Interviewer: The target is a DUF3263 domain-containing protein from Nocardioides, possibly just one domain of it, and the binder is a 91-residue minibinder.

Target sequence: MVDLSPRDRELLTVEREWWKYADAKDAAIRERLGLTPETYYRALSEIIDLPGALAHDPLLVKRLRRQRQARQRQRQEGRLGRFGGPTGH

Starting design: SKIEKLQQEVQELEQENEHIGSFMQALHKAIKTGEVTPEVEALIIEAMKASGVNLEGEAALEFALDFFPKAFDANEIQIDKKMDELEELLQ

The predicted pose of the binder on its target:
Amino acid sequence: MVDLSPRDRELLTVEREWWKYADAKDAAIRERLGLTPETYYRALSEIIDLPGALAHDPLLVKRLRRQRQARQRQRQEGRLGRFGGPTGH
Amino acid sequence: SKIEKLQQEVQELEQENEHIGSFMQALHKAIKTGEVTPEVEALIIEAMKASGVNLEGEAALEFALDFFPKAFDANEIQIDKKMDELEELLQ
Repeated sequence: MVDLSPRDRELLTVEREWWKYADAKDAAIRERLGLTPETYYRALSEIIDLPGALAHDPLLVKRLRRQRQARQRQRQEGRLGRFGGPTGH
Repeated sequence: SKIEKLQQEVQELEQENEHIGSFMQALHKAIKTGEVTPEVEALIIEAMKASGVNLEGEAALEFALDFFPKAFDANEIQIDKKMDELEELLQ
């Protein structure tokens, strides 16, 4: 299996270390990666589908896939409002 | 049923991790502003009690910054195990 690119690994690292950035994550994305937050999350969504991503950080990738699936299911099961409840994402 | 119990346990762990995420945001704000809410203080005290430490001031905040990401990761490990069990049962 071909390893992830250094760039793809760095995106996963930023996401893995979310607690280091808490309310400053957008700035960290711009500074460490040179990306807008929009581009970052789009790239992350594609990266987590790669077999190399799963092999590199299985726990993170499984969590992110689960969260994406949960958002899709919520949209399908009901009307999407600005508020999905206290824990809505 | 076994499937329903596992689903509920996963949901509870996910809710706990959402709370940890919100708490970490509140903790970073408290460090930035110098104002610690009673809710944030109580969670720091609970974490110290669970770990058998007794710290004050900035040391308590630094302890919490280390403790809660580890708690989050421990929950994710349990979620992953329970999701694997669910996949086997649903085959």

How does this design sit?

Designer: All structures and outcomes here are computed, not measured, with each effect coming from a comparison of predicted interfaces. The binder uses helices 1 and 3. Its Met24, Pro69 and Phe72 rest against the target's Trp18 and Trp19, and its His28 and Lys32 reach the stretch from Trp19 to Asp23. The binder's acidic Glu14, Asp73, Glu76 and Asp80 pair with the target's Arg16, Lys62 and Arg66. The target's Leu59, Arg63 and Arg66 also provide packing surface for helix 3.

Interviewer: What happens when the binder takes E18F and F72K?

Designer: The pair is predicted to be very damaging. The binder's Glu18 has no stable contact to lose, but Phe72 lies against the target's Trp18 and Arg63, and the variant cannot be placed reliably. A positive lysine beside that arginine is a plausible cause, though the mutations aren't tested separately.

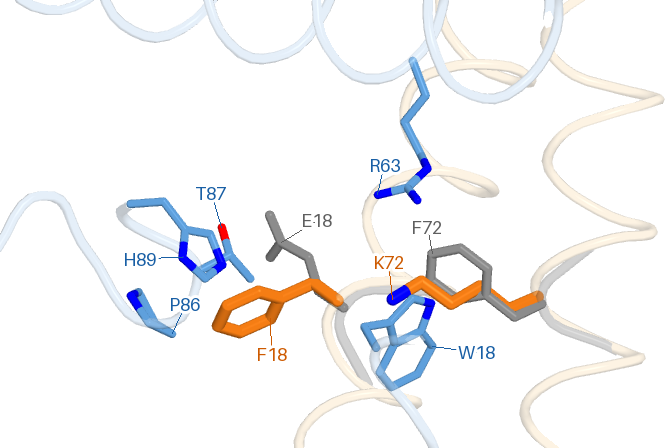
F72K and E18F laid onto the earlier pose near the target's Trp18 and Arg63, with old side chains gray, new ones orange and target residues blue. Here and below, any dashes link polar atoms that lie close in one sampled model; the text follows the consensus of the predictions, so the two can differ.

Interviewer: And F72L alone?

Designer: The predicted effect is negative. Leucine only grazes the target's Arg63 and misses Trp18. The binder shifts, and its Met24 moves from Trp18 to Trp19. Being hydrophobic is apparently not enough here; the broad ring seems needed to span tryptophan and arginine.

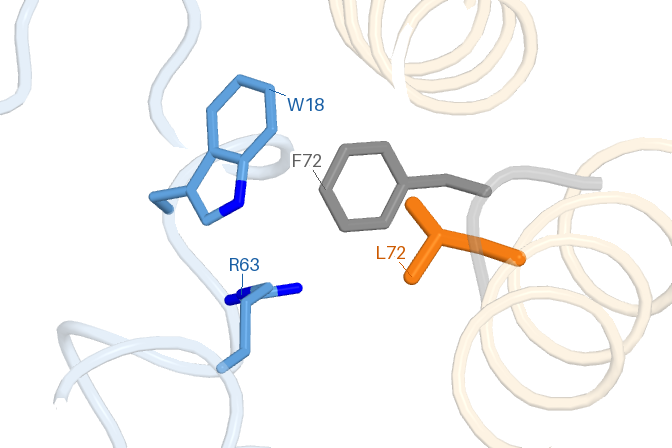
F72L with the target's Trp18 and Arg63.

Interviewer: What about H28F with D73E?

Designer: They are predicted to be tolerated, with no real change, so the starting design remains the running best. His28 hydrogen-bonds to the backbone of the target's Trp19 and touches Ala22, whereas phenylalanine leans on Lys20. Glu73 gives up the salt bridge to Arg16 and just brushes Leu59. New packing of the binder's Met24 and Gln25 on the tryptophans may offset the losses.

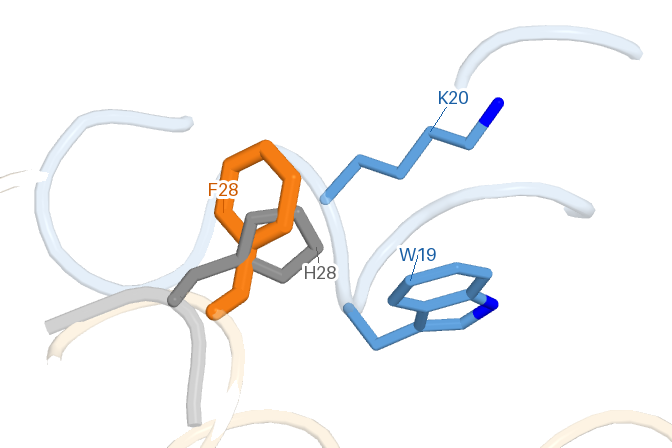
H28F with the target's Trp19 and Lys20, the old binder laid onto the new pose.

Interviewer: How do E14T and E76Q fare?

Designer: This variant is predicted to be damaging. Both glutamates form salt bridges with the target's Arg66, and neither neutral replacement can. Gln76 hydrogen-bonds to Arg63, but the pose moves and the binder's Phe72 loses its packing. Together, the acids may hold the binder in register.

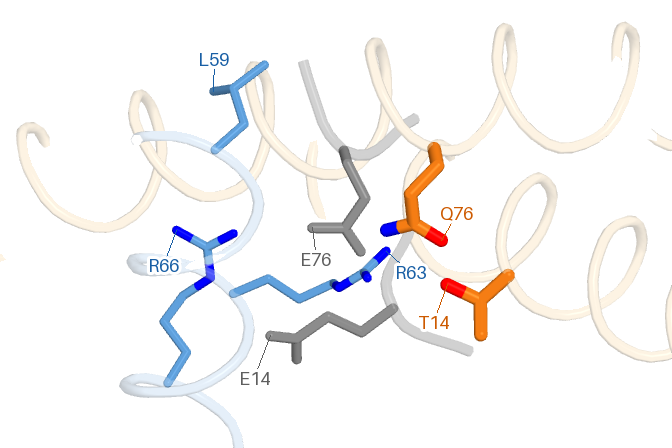
E76Q and E14T with the target's Leu59, Arg63 and Arg66.

Interviewer: Suppose we combine K32Q and P69K.

Designer: The predicted effect is positive, and this becomes the running best. Gln32 drops the salt bridge to the target's Asp23, while Lys69 lies against Trp19 as proline did. The binder's Met24 gains contact with Trp19, and Gln25 with both tryptophans. Removing a proline might regularize helix 3, but neither mutation can be credited alone.

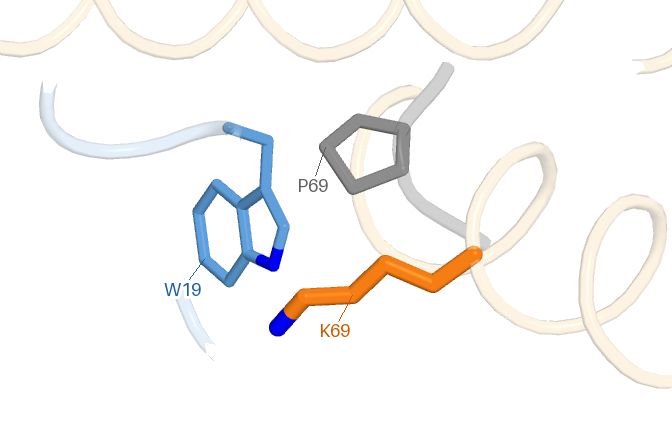
P69K with the target's Trp19.

Interviewer: From there, E76D and M83E?

Designer: They are predicted to be severely damaging, and no dependable binding arrangement emerges. Glu76 lies along the target's Leu59 and Arg63 while pairing with Arg66; Met83 only skims Arg66. Aspartate keeps the charge but may be too short for both jobs, though Glu83 could also be responsible.

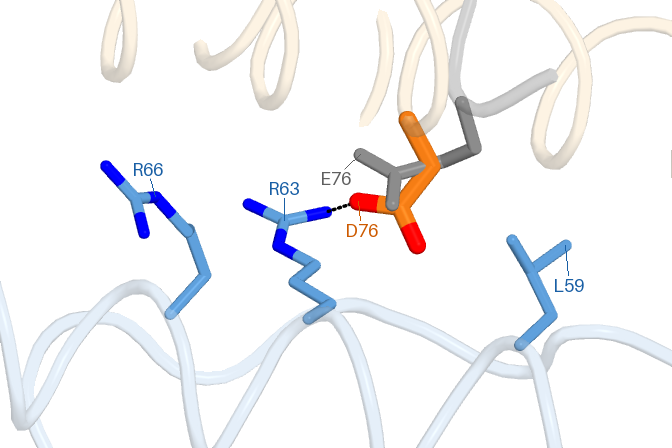
E76D with the target's Leu59, Arg63 and Arg66.

Interviewer: What do Q25I and D80N do?

Designer: Together they are predicted to be advantageous, and both are carried forward. Ile25 meets the target's Trp18, Trp19 and Ala22 as glutamine did, but with a wholly nonpolar side chain that probably suits them better. Asn80 stays against Lys62 and gives up the salt bridge that Asp80 has been making with Arg66. The binder's Asp73 also lets go of Arg16, so neither bridge looks essential.

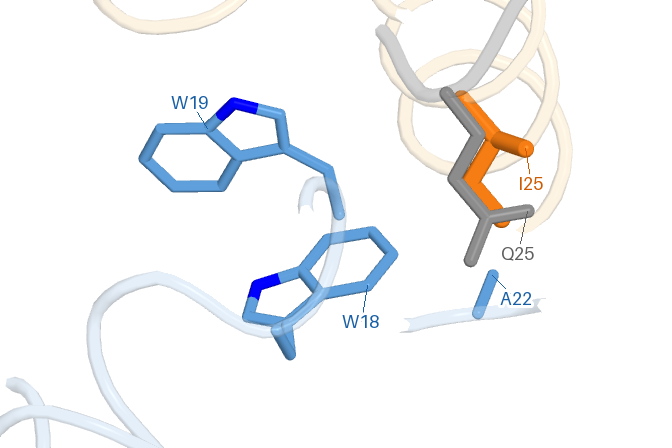
Q25I with the target's Trp18, Trp19 and Ala22.

Interviewer: What about I79Q, on helix 3?

Designer: Its predicted effect is strongly negative. Ile79 rests against the target's Arg66, which glutamine hardly reaches. The binder's Glu14 loses its salt bridge to that arginine, although Glu76 gains one with Arg63. Isoleucine may support the arginine's hydrocarbon stem and so position its charged tip.

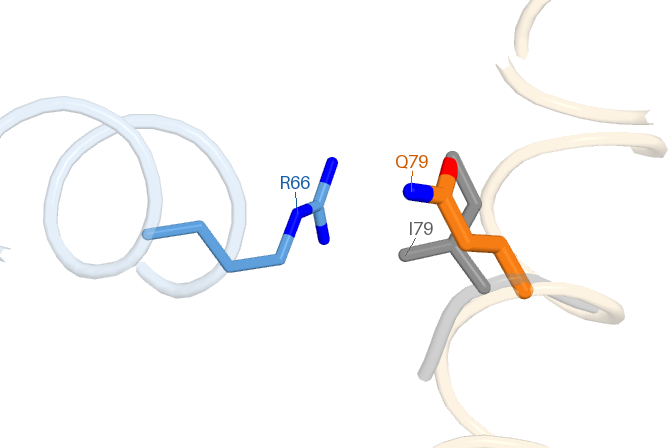
I79Q with the target's Arg66.

Interviewer: And K69Y together with I77L?

Designer: These are predicted to be tolerated, with no gain, so neither is kept. Tyr69 retains the contact with the target's Trp19 and adds packing and a hydrogen bond to Arg16. Leu77 touches Leu59 just as isoleucine does. Why the added contacts bring no benefit is unclear.

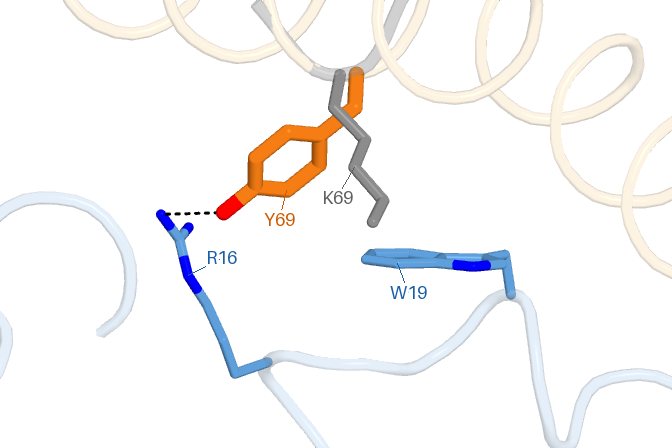
K69Y with the target's Arg16 and Trp19.

Interviewer: How does H28D with F72Q turn out?

Designer: It is predicted to be highly damaging. In the running best, His28 lies against the target's Trp19 and Lys20, and Phe72 against Trp18 and Arg63. The replacements keep only faint contact with Lys20 and Arg63, respectively. Losing both rings probably leaves the tryptophans poorly covered.

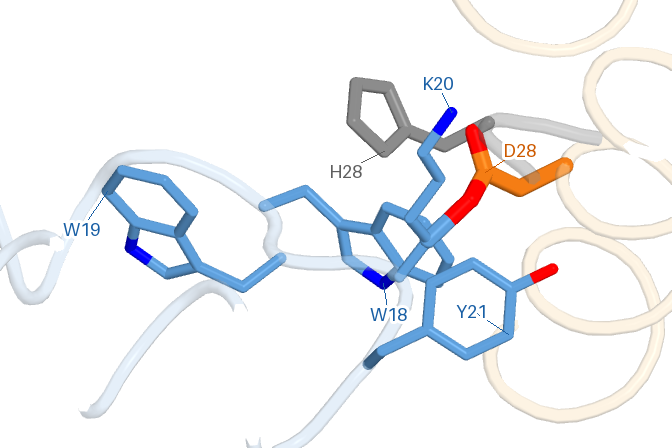
H28D with the target's Trp18, Trp19, Lys20 and Tyr21.

Interviewer: What comes of N80S?

Designer: The predicted effect is neutral, and asparagine stays. The shorter serine scarcely reaches the target's Lys62, while the binder's Asp73 regains its salt bridge with Arg16. The packing on Lys62 seems to contribute little.

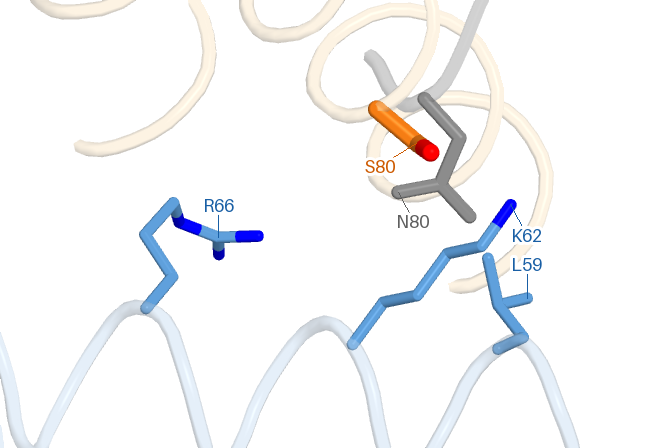
N80S with the target's Leu59, Lys62 and Arg66.

Interviewer: And M24P, in helix 1?

Designer: It is predicted to be advantageous, giving a new running best. Methionine touches both of the target's tryptophans, and proline only Trp19. However, the binder's Gly21 now makes a backbone hydrogen bond to Trp18, its Leu65 meets Trp19, and its Asp73 pairs with Arg16. Proline usually disrupts helices, but here its compact ring or a local bend may let the backbone approach more closely.

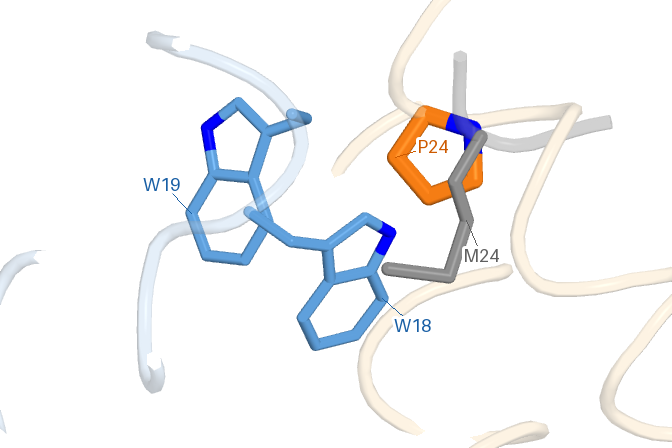
M24P with the target's Trp18 and Trp19.

Interviewer: What is the prediction for K69L with I79F?

Designer: The effect is sharply negative, with no trustworthy placement of the binder. The mutations replace side chains that rest on the target's Trp19 and Arg66. Position 69 has accommodated proline, lysine and tyrosine, which casts suspicion on Phe79 without proving it responsible.

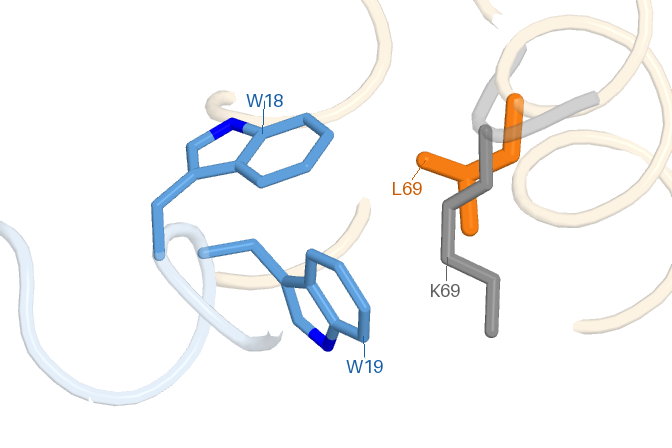
K69L laid onto the earlier pose, with the target's Trp18 and Trp19.

Interviewer: And I79W by itself?

Designer: That is predicted to be damaging. Tryptophan extends isoleucine's contact with the target's Arg66 to Arg63, and other new contacts form around it. But the binder's Glu14 and Glu76 both lose their salt bridges to Arg66, with Glu76 turning to Arg63. As with glutamine, replacing Ile79 seems to disturb the charge pairing around Arg66.

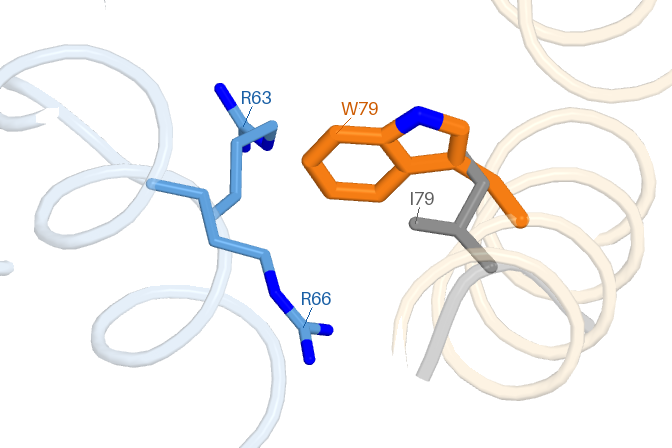
I79W with the target's Arg63 and Arg66.

Interviewer: What if F72L is paired with D73W?

Designer: A large negative effect is predicted. Neither new residue holds a lasting contact, so Phe72's packing on the target's Trp18 and Arg63 goes, along with Asp73's contacts with Arg16 and Leu59. The binder's Gly21 loses its hydrogen bond too. Leucine was already unfavorable alone, and tryptophan may compound that.

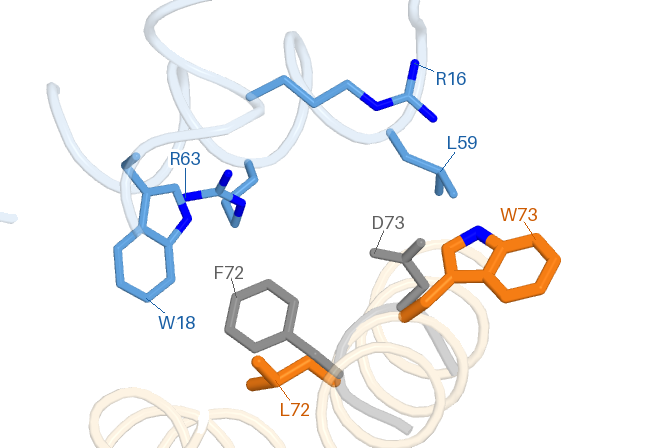
F72L and D73W with the target's Arg16, Trp18, Leu59 and Arg63.

Interviewer: How about E14K and F72M?

Designer: They are predicted to be very damaging, leaving the binder's position uncertain. Lysine puts a positive charge where Glu14 pairs with the target's Arg66, and methionine removes the ring that lies against Trp18 and Arg63. Either could account for the result.

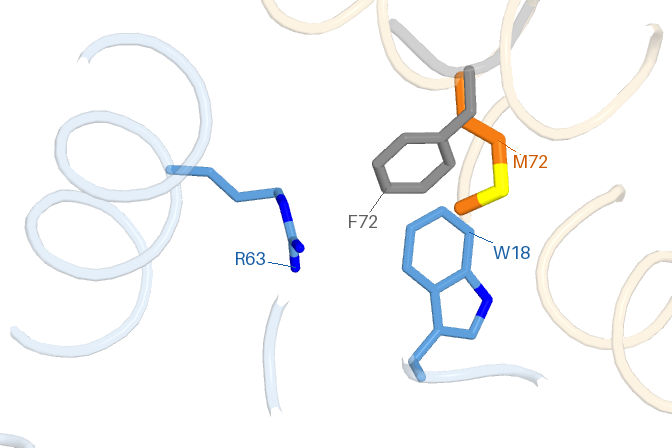
F72M laid onto the earlier pose, with the target's Trp18 and Arg63.

Interviewer: What does E76V do alone?

Designer: The predicted effect is heavily negative. Valine still touches the target's Leu59 and Arg63, but it cannot form the salt bridge with Arg66, and the binder moves. Packing alone appears insufficient here, although valine's weaker preference for helices could also contribute.

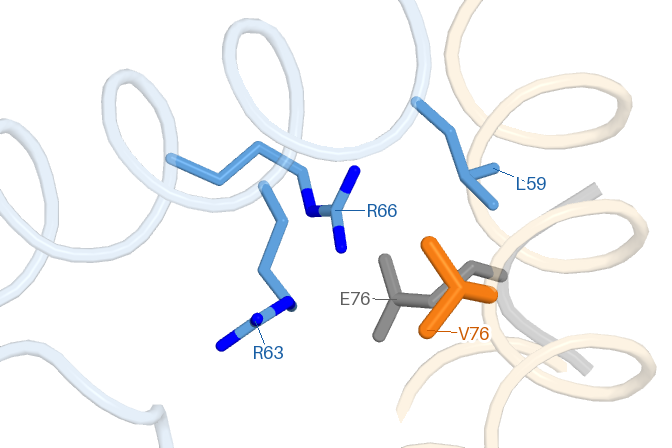
E76V with the target's Leu59, Arg63 and Arg66.

Interviewer: And E14D with E76F?

Designer: This combination is predicted to be severely damaging. Asp14 preserves the salt bridge to the target's Arg66. Phe76 spreads over Leu59, Lys62, Arg63 and Arg66 but lacks glutamate's charge, and the pose changes. That fits a need for glutamate at 76, though the shorter acid at 14 may share the blame.

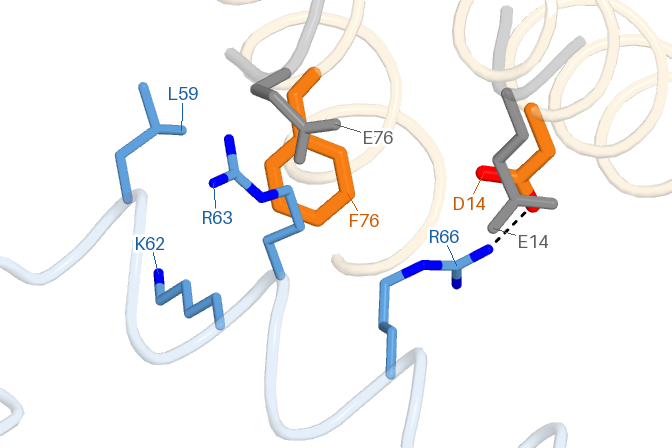
E76F and E14D with the target's Leu59, Lys62, Arg63 and Arg66.

Interviewer: Which design is best overall?

Designer: The one carrying K32Q, P69K, Q25I, D80N and M24P. It is predicted to be far better than the start, with a confidently modelled interface.

Final design: SKIEKLQQEVQELEQENEHIGSFPIALHKAIQTGEVTPEVEALIIEAMKASGVNLEGEAALEFALDFFKKAFDANEIQINKKMDELEELLQ

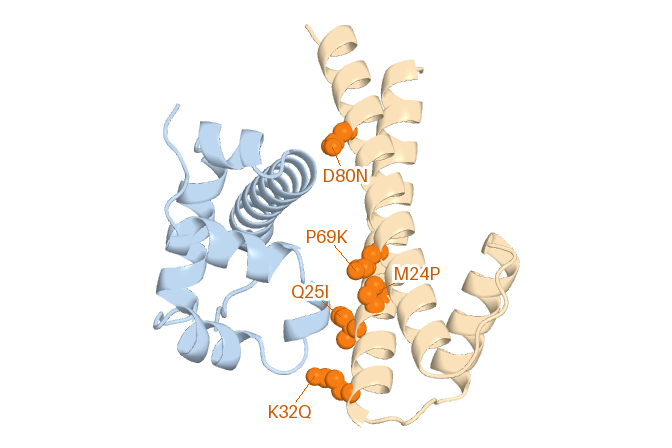
The final complex, with the target pale blue, the binder pale orange and side chains that differ from the start as orange spheres.

Interviewer: So what does this target want from a binder?

Designer: The predictions favor close, largely nonpolar cover for the target's Trp18 and Trp19. The binder supplies it with a compact proline at 24, isoleucine at 25, a ring such as histidine at 28, and Leu65 and Lys69, while Gly21 adds a backbone hydrogen bond. Phenylalanine at 72 spans the target's Trp18 and Arg63, and every variant replacing it fares worse.

At the target's Arg66, they favor glutamates at binder positions 14 and 76, with isoleucine at 79 alongside. The evidence is firmer for 76 and 79, since 14 never changes alone. Positions 69, 73, 77 and 80 allow some substitution, and the salt bridge to the target's Asp23 looks dispensable.

The predictions argue against losing the ring at 72, shortening or neutralizing the acid at 76, and putting a polar or bulky residue at 79. Extra contacts do not appear to make up for disturbed charge pairing at the target's Arg66.